Side-chain replacements in a minibinder against a Thalassomonas flagellar brake protein

Target, the flagellar brake protein (possibly one domain of it): MNIATLSGEKGLLLLPVNAHVVLNIHLSAALNEKLKSVYIGKQPKSALLFQMPAKVKHAALLQEGHIATVRAVSMEGEGAILAFNTTILRFYSPPFAMIATTIPDKVQLKLIRNEPRFKLEMTAEVARQACKVQGWLEDISCNGCCFCCPLLPQELKSDRVTILLKESETSQQYQLVGRVKNYRNVKNYDYIGISFEDNSKEMIQQLLQSIILKGSRDF

Starting binder, 64 residues in three helices: SVEEIFPEIQEVFDELNEEAQQEAAWLFLEIFDDDENLTEEEIEKKLKKLLKMMKKLRKEQKQQ

The site on the target combined a hydrophobic patch (Val22, Val73, Met75, Ile81, Ile112) with polar residues, including His20, Arg71 and the Arg113 to Glu115 loop. The binder's second helix lay across the target's strands, while its first helix met the loops. All structures and binding changes here came from a model's predictions, not from measurement.

Computed against the starting design, E3D was positive for binding. The binder's shorter Asp3 kept the hydrogen bonds to the backbone of target Asn114 and Glu115 but lost the salt bridge to Arg113. Binder Phe6 also reached target Met75, though the contacts did not clearly explain the gain. This mutant became the working design.

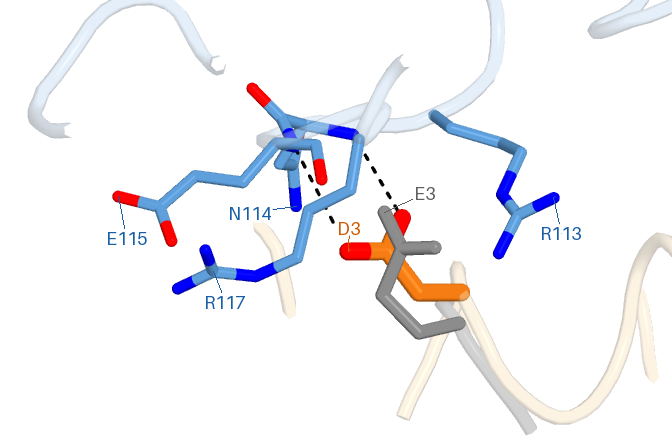
E3D beside target Arg113, Asn114 and Glu115, with the old side chain gray, the new one orange and target residues blue. Each close-up shows one of several predicted models, with close polar atoms joined by dashes; the description keeps to bonds found in a majority of the models.

The mutant with D3A, W26H and I43L was predicted to be looser than the working design. Binder Ala3 had no carboxylate to bond with the target's loop backbone, and the smaller His26 kept target Lys36 but lost Val21 and Ser37. Either loss could have mattered. Leu43 only grazed the target.

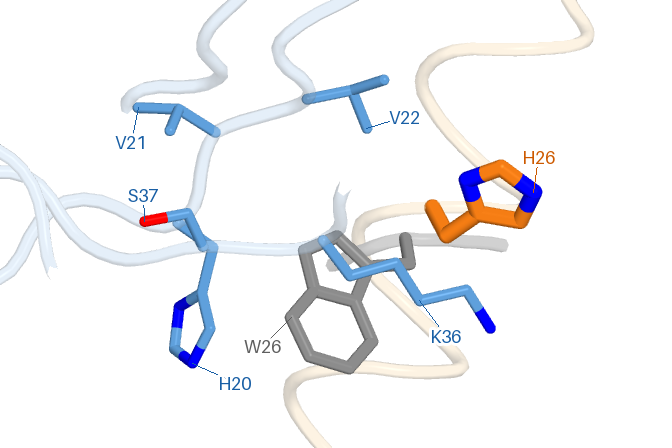
W26H with target Val21, Lys36 and Ser37.

Bearing F6M, E30I and E40F, the binder was predicted to bind far less strongly. No reliable pose emerged, so the new contacts were unknown. Binder Phe6 had rested on target Met75, Gly79 and Ile112, and binder Glu40 had hydrogen-bonded to target Asn114, making their loss a likelier cause than that of binder Glu30, which had no steady partner.

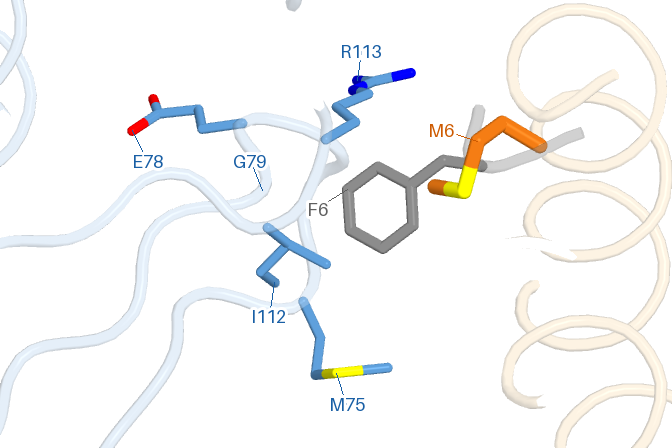
F6M with target Met75, Gly79 and Ile112.

Given D14H, the binder was expected to bind worse. Its Asp14 had made no lasting contact, and His14 only brushed target Met75 and Glu76. Elsewhere, binder Asp3 gained a salt bridge to target Arg113 but lost its bond to the Glu115 backbone. These mixed changes left the cause unclear.

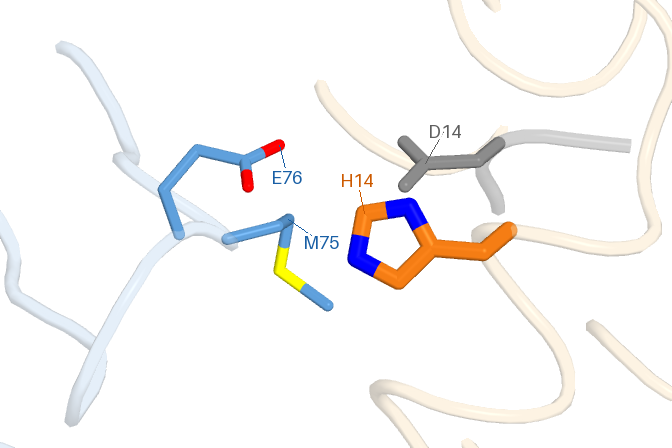
D14H near target Met75 and Glu76.

Computed against the working design, A25I, W26Y and I43V together were positive for binding. Binder Ile25 reached target Val73 as well as His20, plausibly filling hydrophobic space that alanine had left open. Tyr26 traded tryptophan's bond to the target's Val21 backbone for bonds to His20 and the Ser37 backbone, and lay against Val22 and Lys36. Binder Val43 made only faint contact. All three were carried forward, their separate contributions unknown.

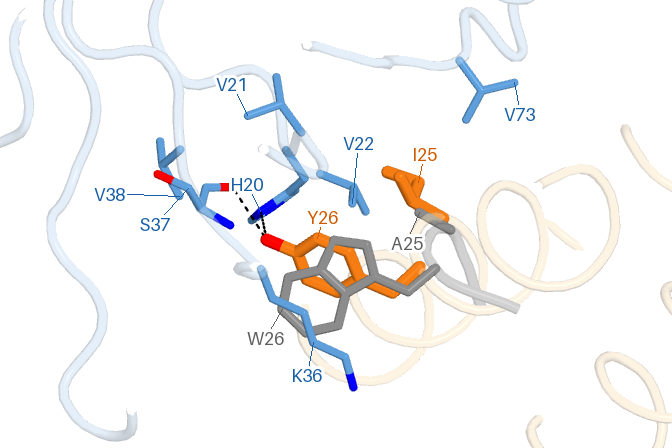
W26Y and A25I with target His20, Val22, Lys36, Ser37 and Val73.

The model flagged M54V as probably indistinguishable from the working design. Neither side chain at this position in the binder's third helix steadily touched the target, and the replacement was not kept.

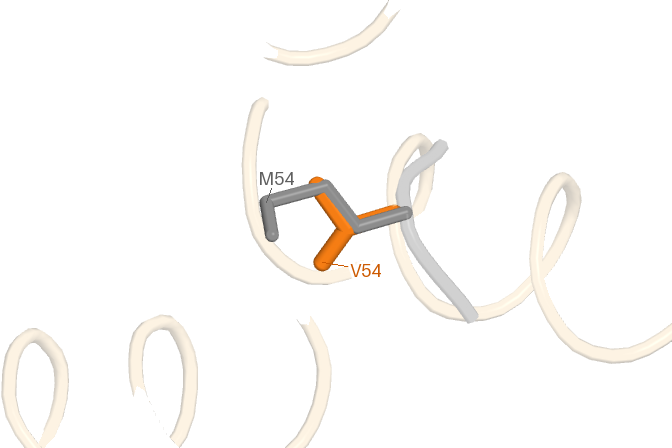
M54V, with no target residue close enough to draw.

Bearing I9V, D14H and E42Q, the binder was predicted to bind with about unchanged strength. Its Val9, like the isoleucine before it, skimmed target Met75. Binder His14 again made only glancing contact, and position 42 stayed off the interface. None was kept.

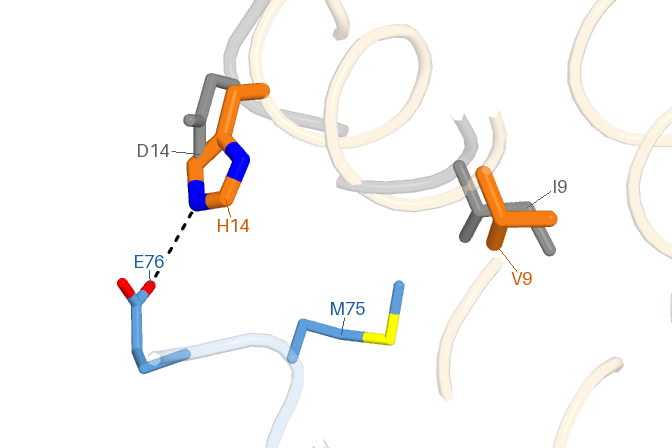
D14H and I9V near target Met75 and Glu76.

Given D3P, I25D and F28P, the binder was expected to bind far worse, and it could not be placed with confidence. Its Phe28 had covered target Val73, Met75, Ile81 and Ile112. Proline there removed the aromatic ring and may have bent the helix, while binder Asp25 put a charge at a packing position and Pro3 removed the loop-binding carboxylate.

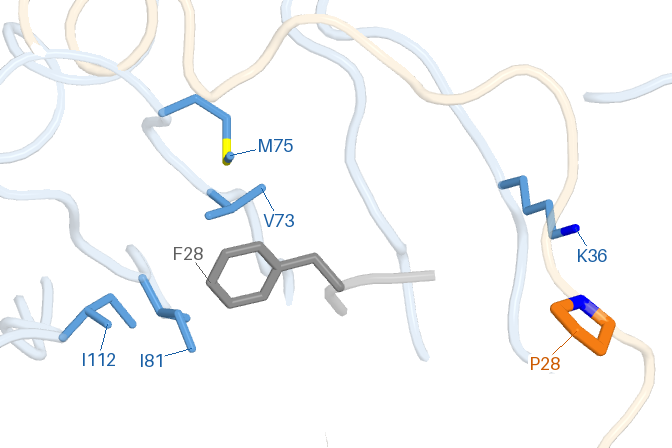
F28P, laid onto the earlier design's pose, with target Val73, Met75, Ile81 and Ile112.

Computed against the working design, F13L, L29V and F32K were strongly negative for binding. In the binder, Leu13 still met target Met75, but the shorter Val29 lost target Ala72 and Val73, and Lys32 lost target Met1. Positions 29 and 32 also gave up their backbone hydrogen bonds to target Arg71. Thinner packing and a charge beside the target's Ile81 were plausible causes.

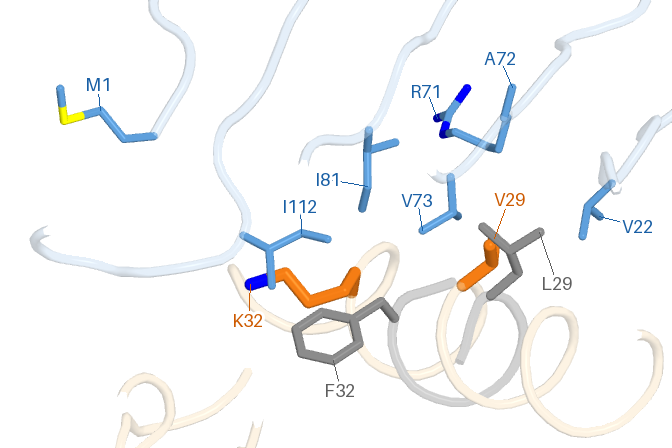
L29V and F32K with target Met1, Arg71, Ala72, Val73 and Ile81.

The prediction flagged F6I, I25T and F28M as probably much looser than the working design. Of its predecessor's target partners, binder Ile6 kept only Arg113. Thr25 lost target His20, and Met28 lost target Met75 and Ile81. The smaller side chains apparently covered too little of the site.

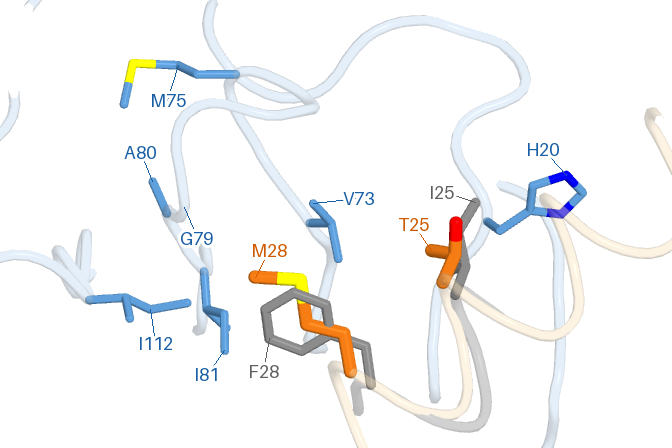
F28M and I25T with target His20, Val73, Met75, Ile81 and Ile112.

Bearing L29E, F32M and E40A, the binder was modelled to bind far less strongly, with no dependable placement on the target. Its Leu29 had sat against target Val22, Arg71, Ala72 and Val73, a largely nonpolar spot that probably suited a carboxylate poorly. The binder also lost the ring that had covered target Met1 and Ile81 and the side chain that had bonded to target Asn114.

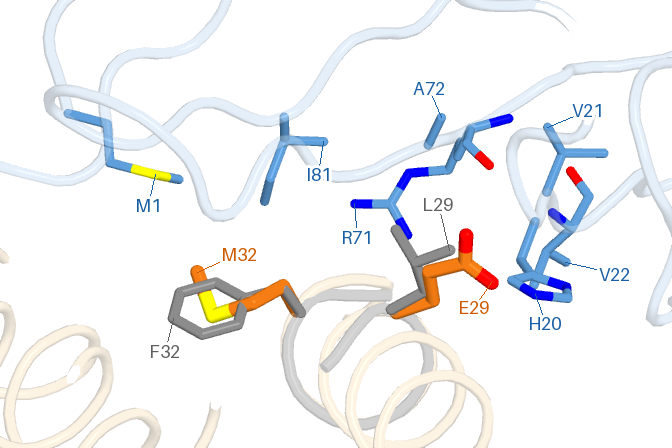
L29E and F32M, laid onto the earlier design's pose, with target Met1, Val22, Arg71, Ala72 and Ile81.

Given A20N, F28M and K49L, the binder was expected to bind far worse. Its Met28 again missed target Met75 and Ile81, and its Phe6 slipped off target Gly79 and Ile112. Binder positions 20 and 49 had no lasting contact with the target before or after, which cast suspicion on the lost ring, although effects on the binder's fold could not be excluded.

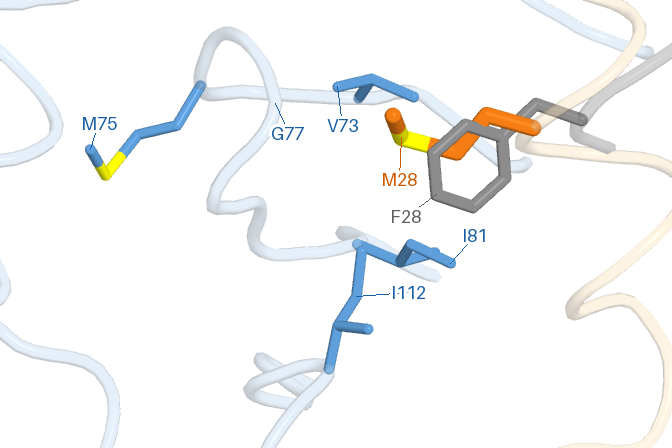
F28M with target Val73, Met75, Ile81 and Ile112.

Computed against the working design, P7V was essentially flat for binding. Proline and valine each just grazed target Arg113, and neither side chain could pair with its charge. The replacement was dropped.

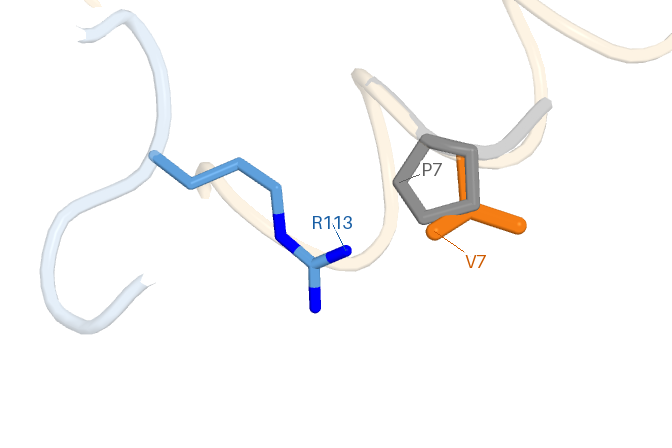
P7V beside target Arg113.

The mutant with D3Q, I25T and D33Y was modelled as probably looser than the working design. Binder Gln3 lost the bonds to the target's Arg113 to Glu115 loop, Thr25 lost target Val73, and Tyr33 leaned on target Arg71 in place of salt bridges to Lys34 and Arg71. The binder shifted on the target, perhaps because two acidic anchors had gone at once.

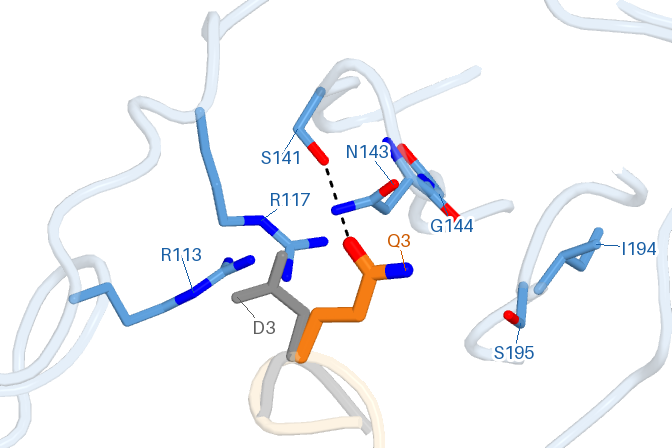
D3Q, with the old binder laid onto the new pose, near target Arg113 and Arg117.

Bearing D3H, Y26I and D33N, the binder was predicted to bind less strongly, and its pose moved again. Its His3 turned to target Glu78 and Arg117, Ile26 kept only target Lys36, and the neutral Asn33 lost both salt bridges. Asparagine is close to aspartate in size, which suggested that those contacts needed the charge, but any of the three replacements could have caused the decline.

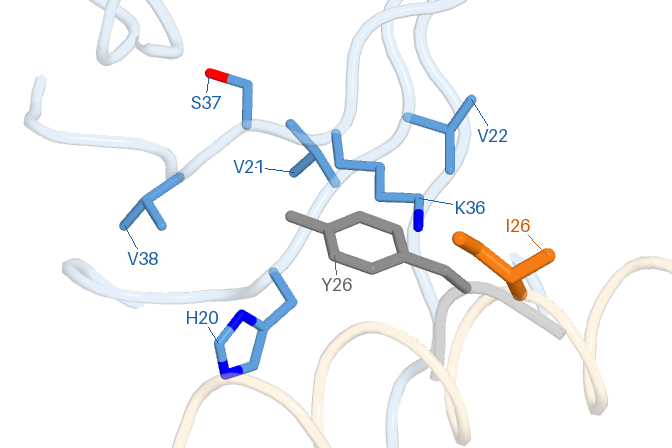
Y26I with target His20, Val22, Lys36 and Ser37.

Given F32H, D35T and E40A, the binder was expected to bind far worse, and the model found no trustworthy pose. Binder His32 was more polar than the ring that had lain on target Met1 and Ile81. Thr35 could not keep aspartate's salt bridges to target Arg71 and Lys110, nor Ala40 the hydrogen bond to target Asn114. Each may have contributed.

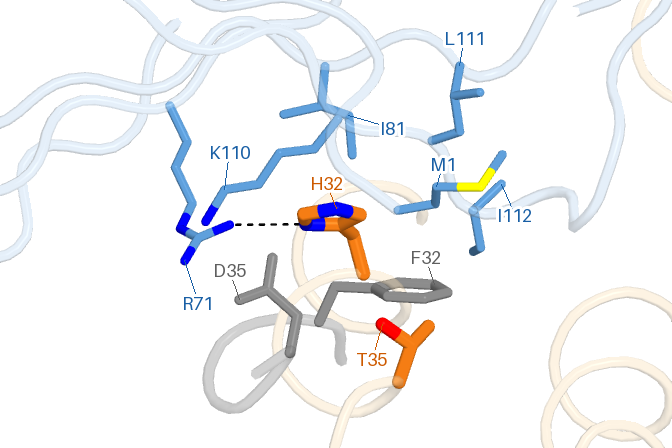
F32H and D35T with target Met1, Arg71, Ile81 and Lys110.

Computed against the working design, P7D, D14H and Q22K together were positive for binding. Binder Asp7 took over the salt bridge to target Arg113 from Asp3, and binder Gln10 gained a hydrogen bond to the same arginine. His14 now bonded to target Glu76, Lys22 rested on target His20 as glutamine had, and binder Tyr26 lost its hydrogen bond to that histidine. D14H had been unfavorable alone and part of a neutral mutant later, so the new pairing around Arg113 seemed the likelier cause, though no mutant isolated it. All three were kept.

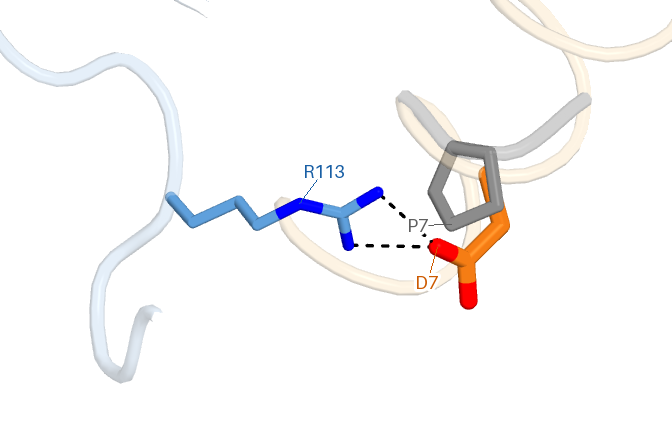
P7D beside target Arg113.

This last mutant was the best design overall and was predicted to bind far better than the start. It carried E3D, P7D, D14H, Q22K, A25I, W26Y and I43V.

Final binder: SVDEIFDEIQEVFHELNEEAQKEAIYLFLEIFDDDENLTEEEVEKKLKKLLKMMKKLRKEQKQQ

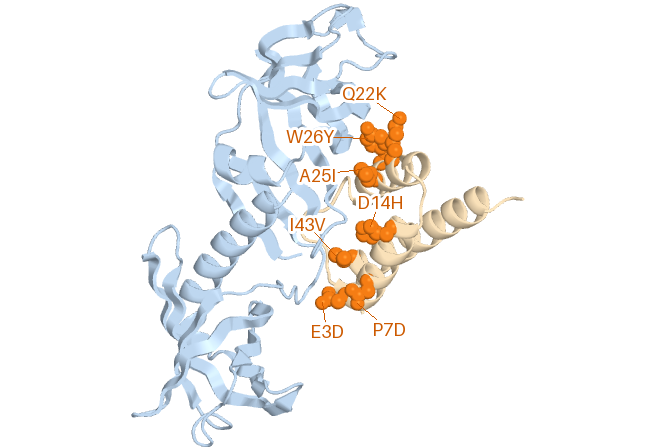
The whole final complex, with the target pale blue, the binder pale orange and the side chains that differ from the start as orange spheres.

Against this target, the predictions favored a hydrophobic center built on the binder's second helix. Phe28 covered target Val73, Met75, Ile81 and Ile112, Leu29 covered target Val22 and Arg71 to Val73, and Phe32 covered target Met1 and Ile81. Binder Phe6 and Phe13 extended that surface onto the target's loops. Beside target His20, the favored combination was a bulky aliphatic side chain at binder position 25 and a hydrogen-bonding aromatic at 26, here isoleucine and tyrosine.

Around that center, the predictions favored acidic and polar side chains: aspartate at 3 for the backbone of target Asn114 and Glu115, at 7 for target Arg113, and at 33 and 35 for target Lys34, Arg71 and Lys110. Binder Gln10 and Glu40 added hydrogen bonds to the target's loops. The predictions went against mutants that shrank the central side chains, put charge or proline among them, or removed the acidic anchors. Most of those mutants carried three replacements, so the overall pattern was better supported than the role of any single position.